The target is an LTXXQ motif family protein from Mucilaginibacter. Its binding site is helical and rich in lysine and arginine, with several leucines and a tryptophan among the charges.

Target sequence: MKKLIILCGFISIMNVACAQQMQKTPNQRAEHKTLLLQKQLSLNKEQARKVKVIMLEQAVRIDSLKANRQAEKRNRRLTKRQIIAQTDGRMEKILSADQEATYLKWKELKKAKHSRNGKQAD

Starting binder, a 71-residue minibinder: VDKEDAEVNVELYIDDAQDLMEDDPDDPDVQAEVDDAAEFIERFARENGVVEVAEEFLRRYRRWRRRVRRQ

Structure prediction before any mutation:
């Protein structure tokens, strides 16, 4: 005689929660990034449409890069930096001078903190 | 800075930091960049009263950092 009463249902619930957080599509990520940039840069309607296309293409290229598990990690990092640099160049073409300055200032603020201890104290 | 603008900035910084965490966790330069980004995100969110926006990311960062140190 055997009774198979198994408490296995709770384990599946945890896996579903993890999968839901990992299900964002390139389009969803691009829309979210575009909304944030639209608020930060005060993009007009045409600019927001063009930024959405740019961010979607970046997201797709990065996802394809990450899916290539055969490539060496260092090469993937270098290629990702090239994709980001190309995206920045595309943004420059559609932003006004003031918007581009804000965009670059935001990106440089993160980099500048890395070298904050190198100030003029010397 | 408006609270909504601060939330937008924090989300942008988090997006970039999470992307770094998925890169090469064995590279000390990547680890340092992630550590710097997480410190900046926490400080910025705290200074601007939007810590709640960064809480999930900071939990994920701490988990990630423990995993990296085990190696």
């Amino acid at each position: 005689m055997k009774k198979l009463i198994i408490l296995c249902g709770f384990i599946s619930i945890m896996n579903v929660a993890c999968a839901q957080q990992m299900q964002k599509t390139p389009n969803q990520r691009a829309e979210h990034k575009t909304l944030l940039l639209q608020k930060q840069l005060s993009l007009n309607k045409e600019q927001a449409r063009k930024v959405k296309v740019i961010m979607l293409e970046q997201a797709v290229r990065i996802d394809s890069l990450k899916a290539n598990r055969q490539a060496e990690k260092r090469n993937r990092r270098l290629t990702k930096r090239q994709i980001i640099a190309q995206t920045d160049g595309r943004m420059e073409k559609i932003l006004s001078a003031d918007q581009e300055a804000t965009y670059l200032k935001w990106k440089e603020l993160k980099k500048a903190k890395h070298s904050r201890n190198g100030k003029q104290a010397d | 800075v408006d609270k909504e603008d601060a939330e937008v900035n924090v989300e942008l910084y988090i997006d970039d930091a999470q992307d770094l965490m998925e890169d090469d966790p064995d590279d000390p330069d990547v680890q340092a960049e992630v550590d710097d980004a997480a410190e900046f995100i926490e400080r910025f969110a705290r200074e601007n009263g939007v810590v709640e926006v960064a809480e999930e990311f900071l939990r994920r960062y701490r988990r990630w950092r423990r995993r990296v140190r085990r190696q």

All structures and changes in binding described here are computed, and none has been tested by experiment. Each design is compared with the parent, the best binder up to that point. Swaps always refer to binder residues.

## Design 1: D36F

D36, in the binder's second helix, only grazes the target's K113 and H114. With phenylalanine there, the design scores below the parent. No reliable bound arrangement emerges, and the faint original contacts do not explain why.

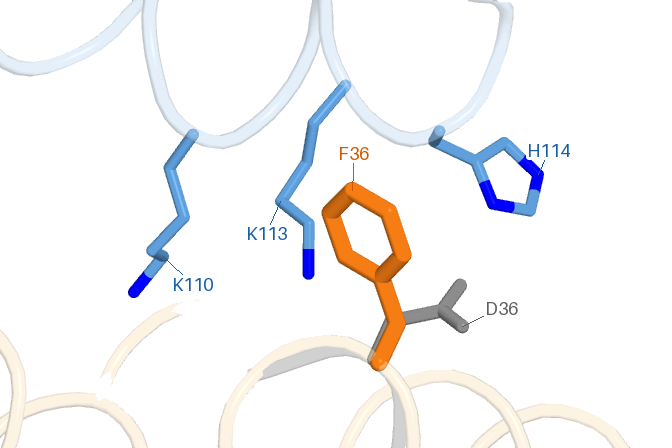
D36F laid onto the parent's pose near target K110, K113 and H114, with the old side chain gray, the new one orange and target residues blue. Only one of the repeated predictions is pictured each time, with dashes for its possible hydrogen bonds; the text follows the consensus of the predictions, so the two can differ.

## Design 2: D15H

D15, in the first helix, forms a salt bridge with the target's K33. Predicted binding is greatly improved by histidine, and this design becomes the parent.

H15 hydrogen-bonds to the backbone of target R29 and lies against H32 and K33. Binder Y13 also gains a hydrogen bond to the backbone of target W106, although salt bridges from binder D16 and D19 are lost. The ring probably seats the helix better, outweighing the lost charge pairs.

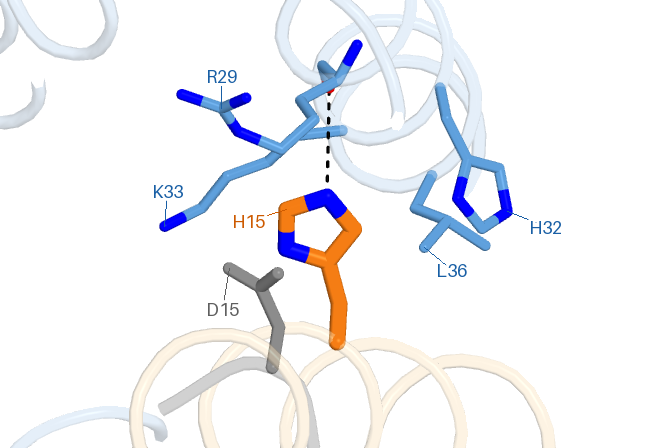
D15H with target R29, H32, K33 and L36.

## Design 3: F40L

F40, in the second helix, rests against the target's L109 and K110. The leucine design scores far below the parent. L40 keeps K110 but loses L109, and the binder shifts, suggesting that a smaller hydrophobic side chain cannot span this patch.

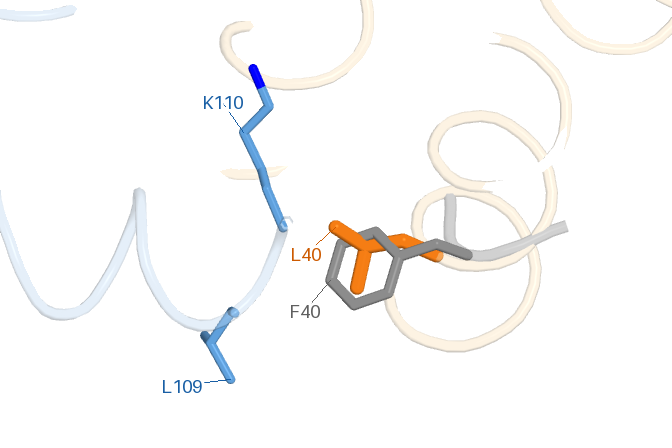
F40L with target L109 and K110.

## Design 4: D19E

D19, in the first helix, now just brushes the target's R29 and K66. With glutamate, predicted binding is essentially unchanged, so the parent stays. The longer side chain lies along R29 and forms a salt bridge, which apparently adds little by itself.

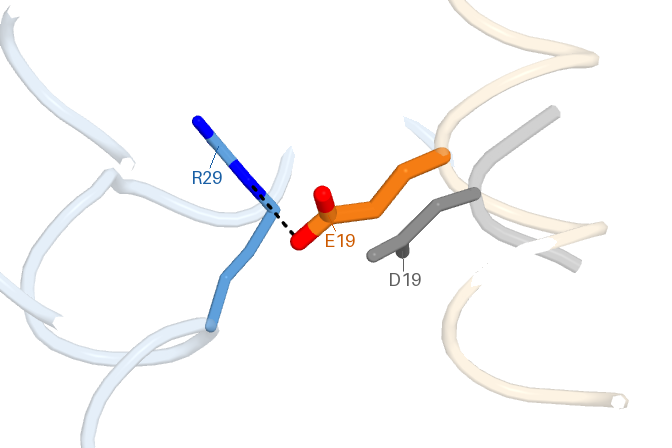
D19E with target R29.

## Design 5: N9W

N9, in the first helix, hydrogen-bonds to the target's Q40 and touches W106, to which its backbone also hydrogen-bonds. The tryptophan design scores above the parent and replaces it.

W9 keeps the backbone bond and spreads across target Q40, K105, W106 and L109. Covering more nonpolar surface may compensate for the lost bond to Q40.

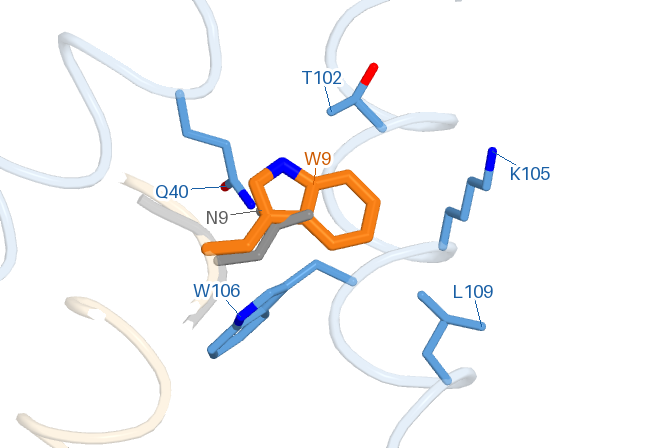
N9W with target Q40, T102, K105, W106 and L109.

## Design 6: V8I, D19E and D26S

In the first helix, V8 touches the target's K39 and Q40, and D19 pairs with R29 in this parent. D26, in the loop, has no lasting target contact. Together the swaps improve predicted binding, and all are carried forward.

I8 keeps the same neighbors, E19 adds contact along R29 and a backbone hydrogen bond to target K66, and S26 hydrogen-bonds to target K73. Binder D23 and E33 gain salt bridges to target R76 and K80, respectively. No single swap can be credited.

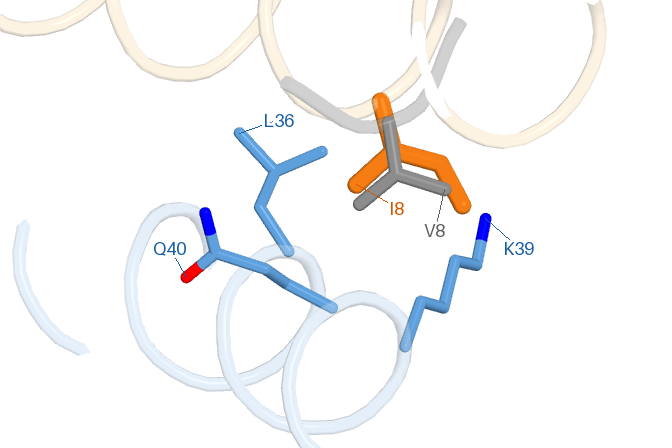
V8I with target L36, K39 and Q40.

## Design 7: D16L

D16, in the first helix, makes a salt bridge with the target's K33. Leucine sharply reduces predicted binding, and the complex cannot be modeled reliably. Removing the charge probably leaves that lysine without an important partner.

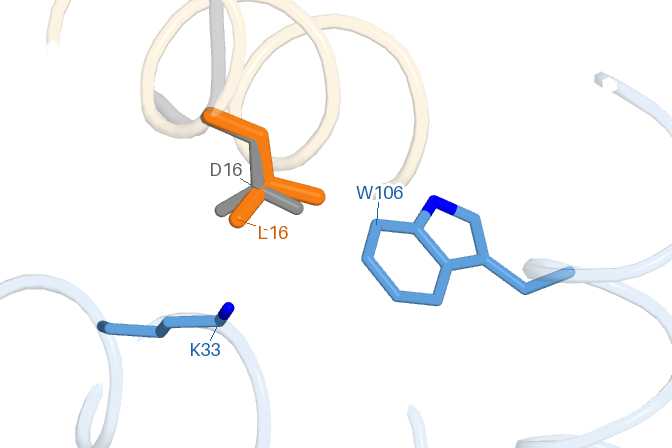
D16L laid onto the parent's pose, with target K33 and W106.

## Design 8: Y13F, D27E and D36Q

Y13, in the first helix, touches the target's W106 and K110 and hydrogen-bonds to the W106 backbone. D27, in the loop, touches target K73, while D36 has no persistent partner. The combination scores far below the parent.

F13 adds contact with target L109 but loses the hydrogen bond. E27 gains a salt bridge to target R76, and Q36 grazes target H114. This design alone cannot show which swap is responsible.

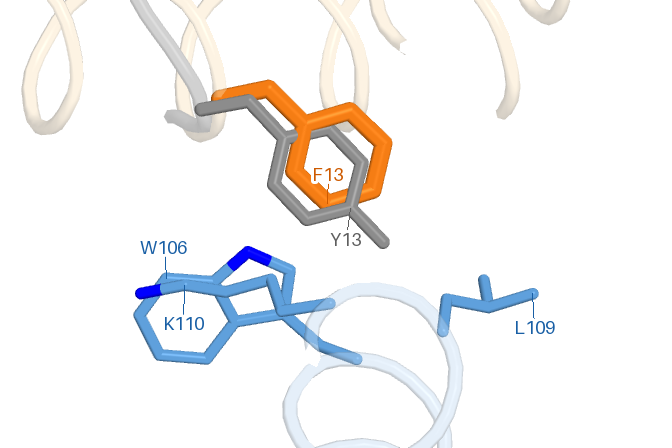
Y13F with target W106, L109 and K110.

## Design 9: Y13F

Here the only change removes the hydroxyl from Y13, the ring bonded to the target's W106 backbone. Predicted binding is greatly reduced, so this swap could account for the previous result.

F13 still touches target W106 and K110 and adds L109. However, its hydrogen bond disappears, as do binder W9's backbone bond to W106 and binder L12's contact with target K33. The hydroxyl likely holds the helix in register.

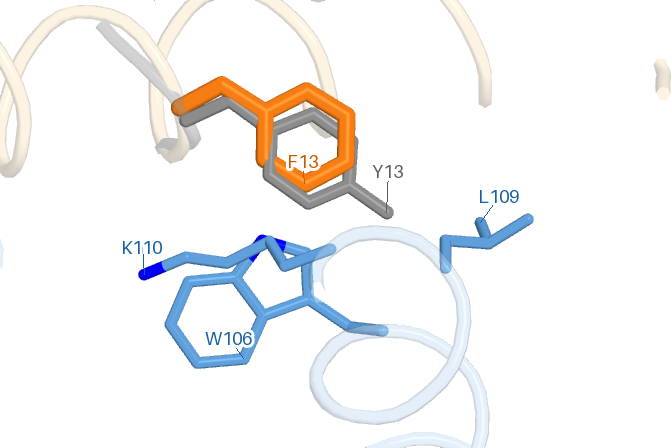
Y13F alone, with target W106, L109 and K110.

## Design 10: D16E, E33D and F40Y

D16 pairs with the target's K33, E33 in the second helix pairs with target K80, and F40 covers target L109 and K110. This design scores far below the parent.

E16 keeps K33 and reaches target K110 and W106, D33 switches to target R77, and Y40 retains only L109. The binder shifts, and W9 loses several contacts. Even conservative swaps may disturb the fit, though their separate effects are unknown.

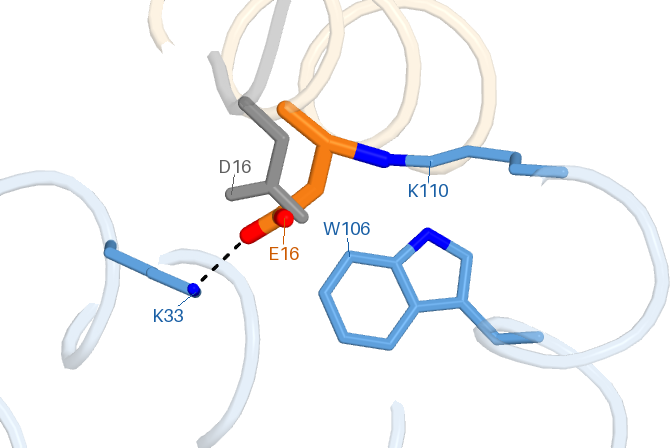
D16E with target K33, W106 and K110.

## Design 11: W9N

W9 spans the target's Q40, K105, W106 and L109. Restoring asparagine leaves predicted binding about the same, and the parent keeps W9.

N9 regains its hydrogen bond to Q40 and retains the backbone bond to W106. Tryptophan's earlier advantage therefore seems either uncertain or dependent on the surrounding sequence.

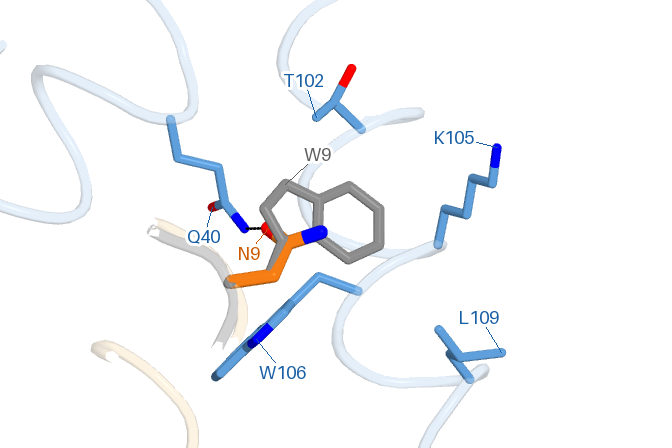
W9N with target Q40, T102, K105, W106 and L109.

## Design 12: S26N

S26 hydrogen-bonds from the loop to the target's K73. The asparagine design scores level with the parent, which is retained. N26 makes no lasting target contact, suggesting that the serine's bond contributes little.

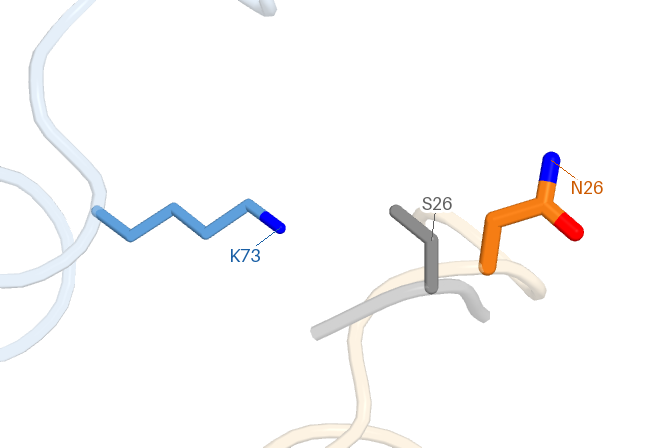
S26N with target K73.

## Design 13: L12E

L12, in the first helix, nestles among the target's K33, L36, L37, Q40 and W106. Glutamate greatly reduces predicted binding and yields no dependable model of the complex. Burying a charge among leucines and tryptophan is probably costly, even on a positively charged target.

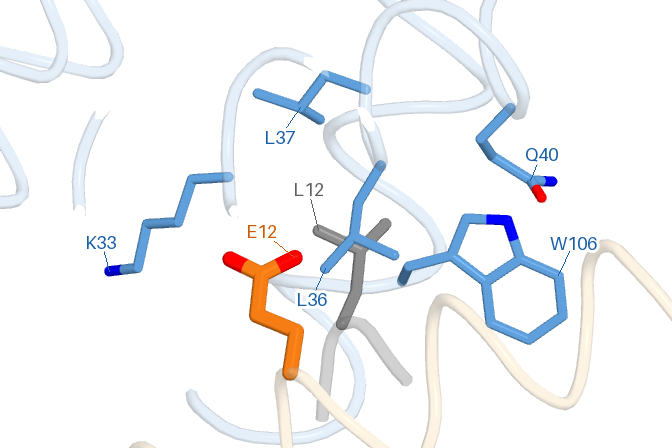
L12E with target K33, L36, L37, Q40 and W106.

## Design 14: F40D

F40 lies across the target's L109 and K110. With aspartate, the design falls far below the parent. D40 touches K110 without forming a salt bridge and, like leucine, loses L109. This patch appears to need a large nonpolar surface more than an opposite charge.

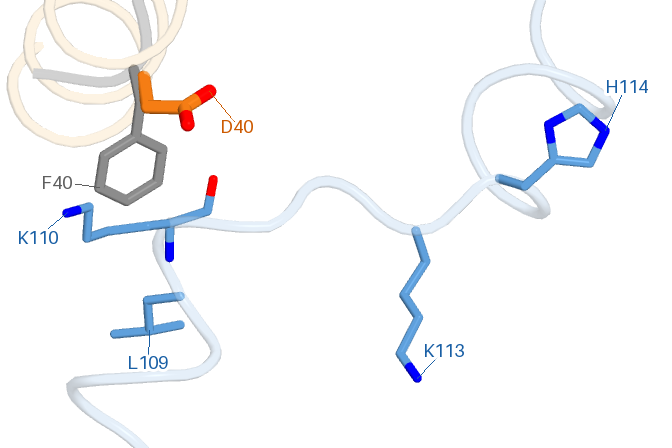
F40D with target L109, K110, K113 and H114.

## Design 15: Y13F, E22A and E39D

Y13 bonds to the target's W106 backbone, E22 in the first helix touches target M22, and E39 in the second has no regular partner. Predicted binding is again greatly reduced.

F13 lacks the hydrogen bond, A22 only skims target K66, and D39 remains unengaged. Y13F alone caused a large drop, so little can be concluded about the other swaps.

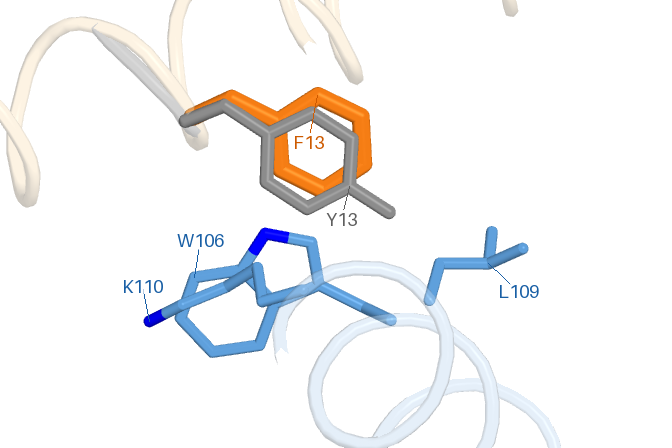
Y13F from the combined design, with target W106, L109 and K110.

## Design 16: S26M

Methionine replaces S26, the loop residue hydrogen-bonded to the target's K73. Predicted binding is effectively unchanged, and serine stays. M26 finds no stable partner, and binder E33 loses its salt bridge to target K80. Both lost interactions seem dispensable.

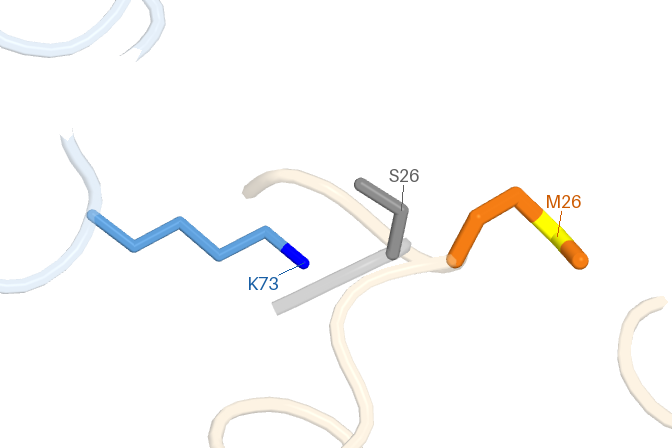
S26M with target K73.

## The resulting binder

Design 6 is the best overall, carrying V8I, N9W, D15H, D19E and D26S. It scores far above the start and has a confidently predicted interface.

Final sequence: VDKEDAEIWVELYIHDAQELMEDDPSDPDVQAEVDDAAEFIERFARENGVVEVAEEFLRRYRRWRRRVRRQ

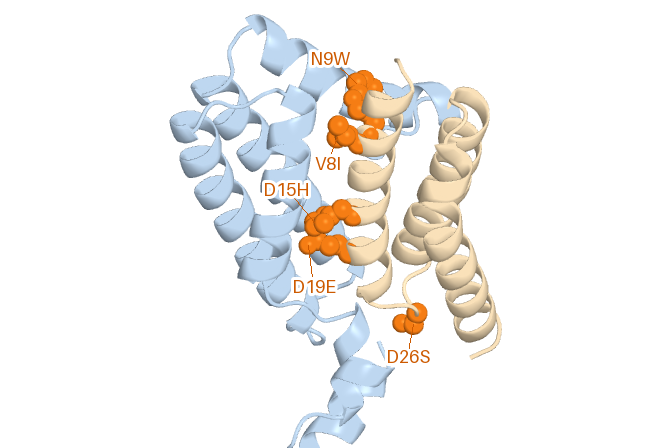
The final complex, with the target pale blue, the binder pale orange and side chains that differ from the start shown as orange spheres.

## What this target wants

The predictions favor a first helix with hydrophobic L12 against the target's L36, L37 and W106, and a tyrosine at binder position 13 whose hydroxyl reaches the W106 backbone. They also favor H15 beside target R29 and H32, acidic D16 paired with target K33, and the F40 ring across target L109 and K110.

Binder position 9 accepts tryptophan or asparagine, position 19 either acidic residue, and position 26 serine, asparagine or methionine. The models argue against a charge at 12, phenylalanine at 13 or 36, leucine at 16, and smaller side chains at 40. Despite the target's positive charge, close packing and backbone hydrogen bonds appear more valuable than extra salt bridges.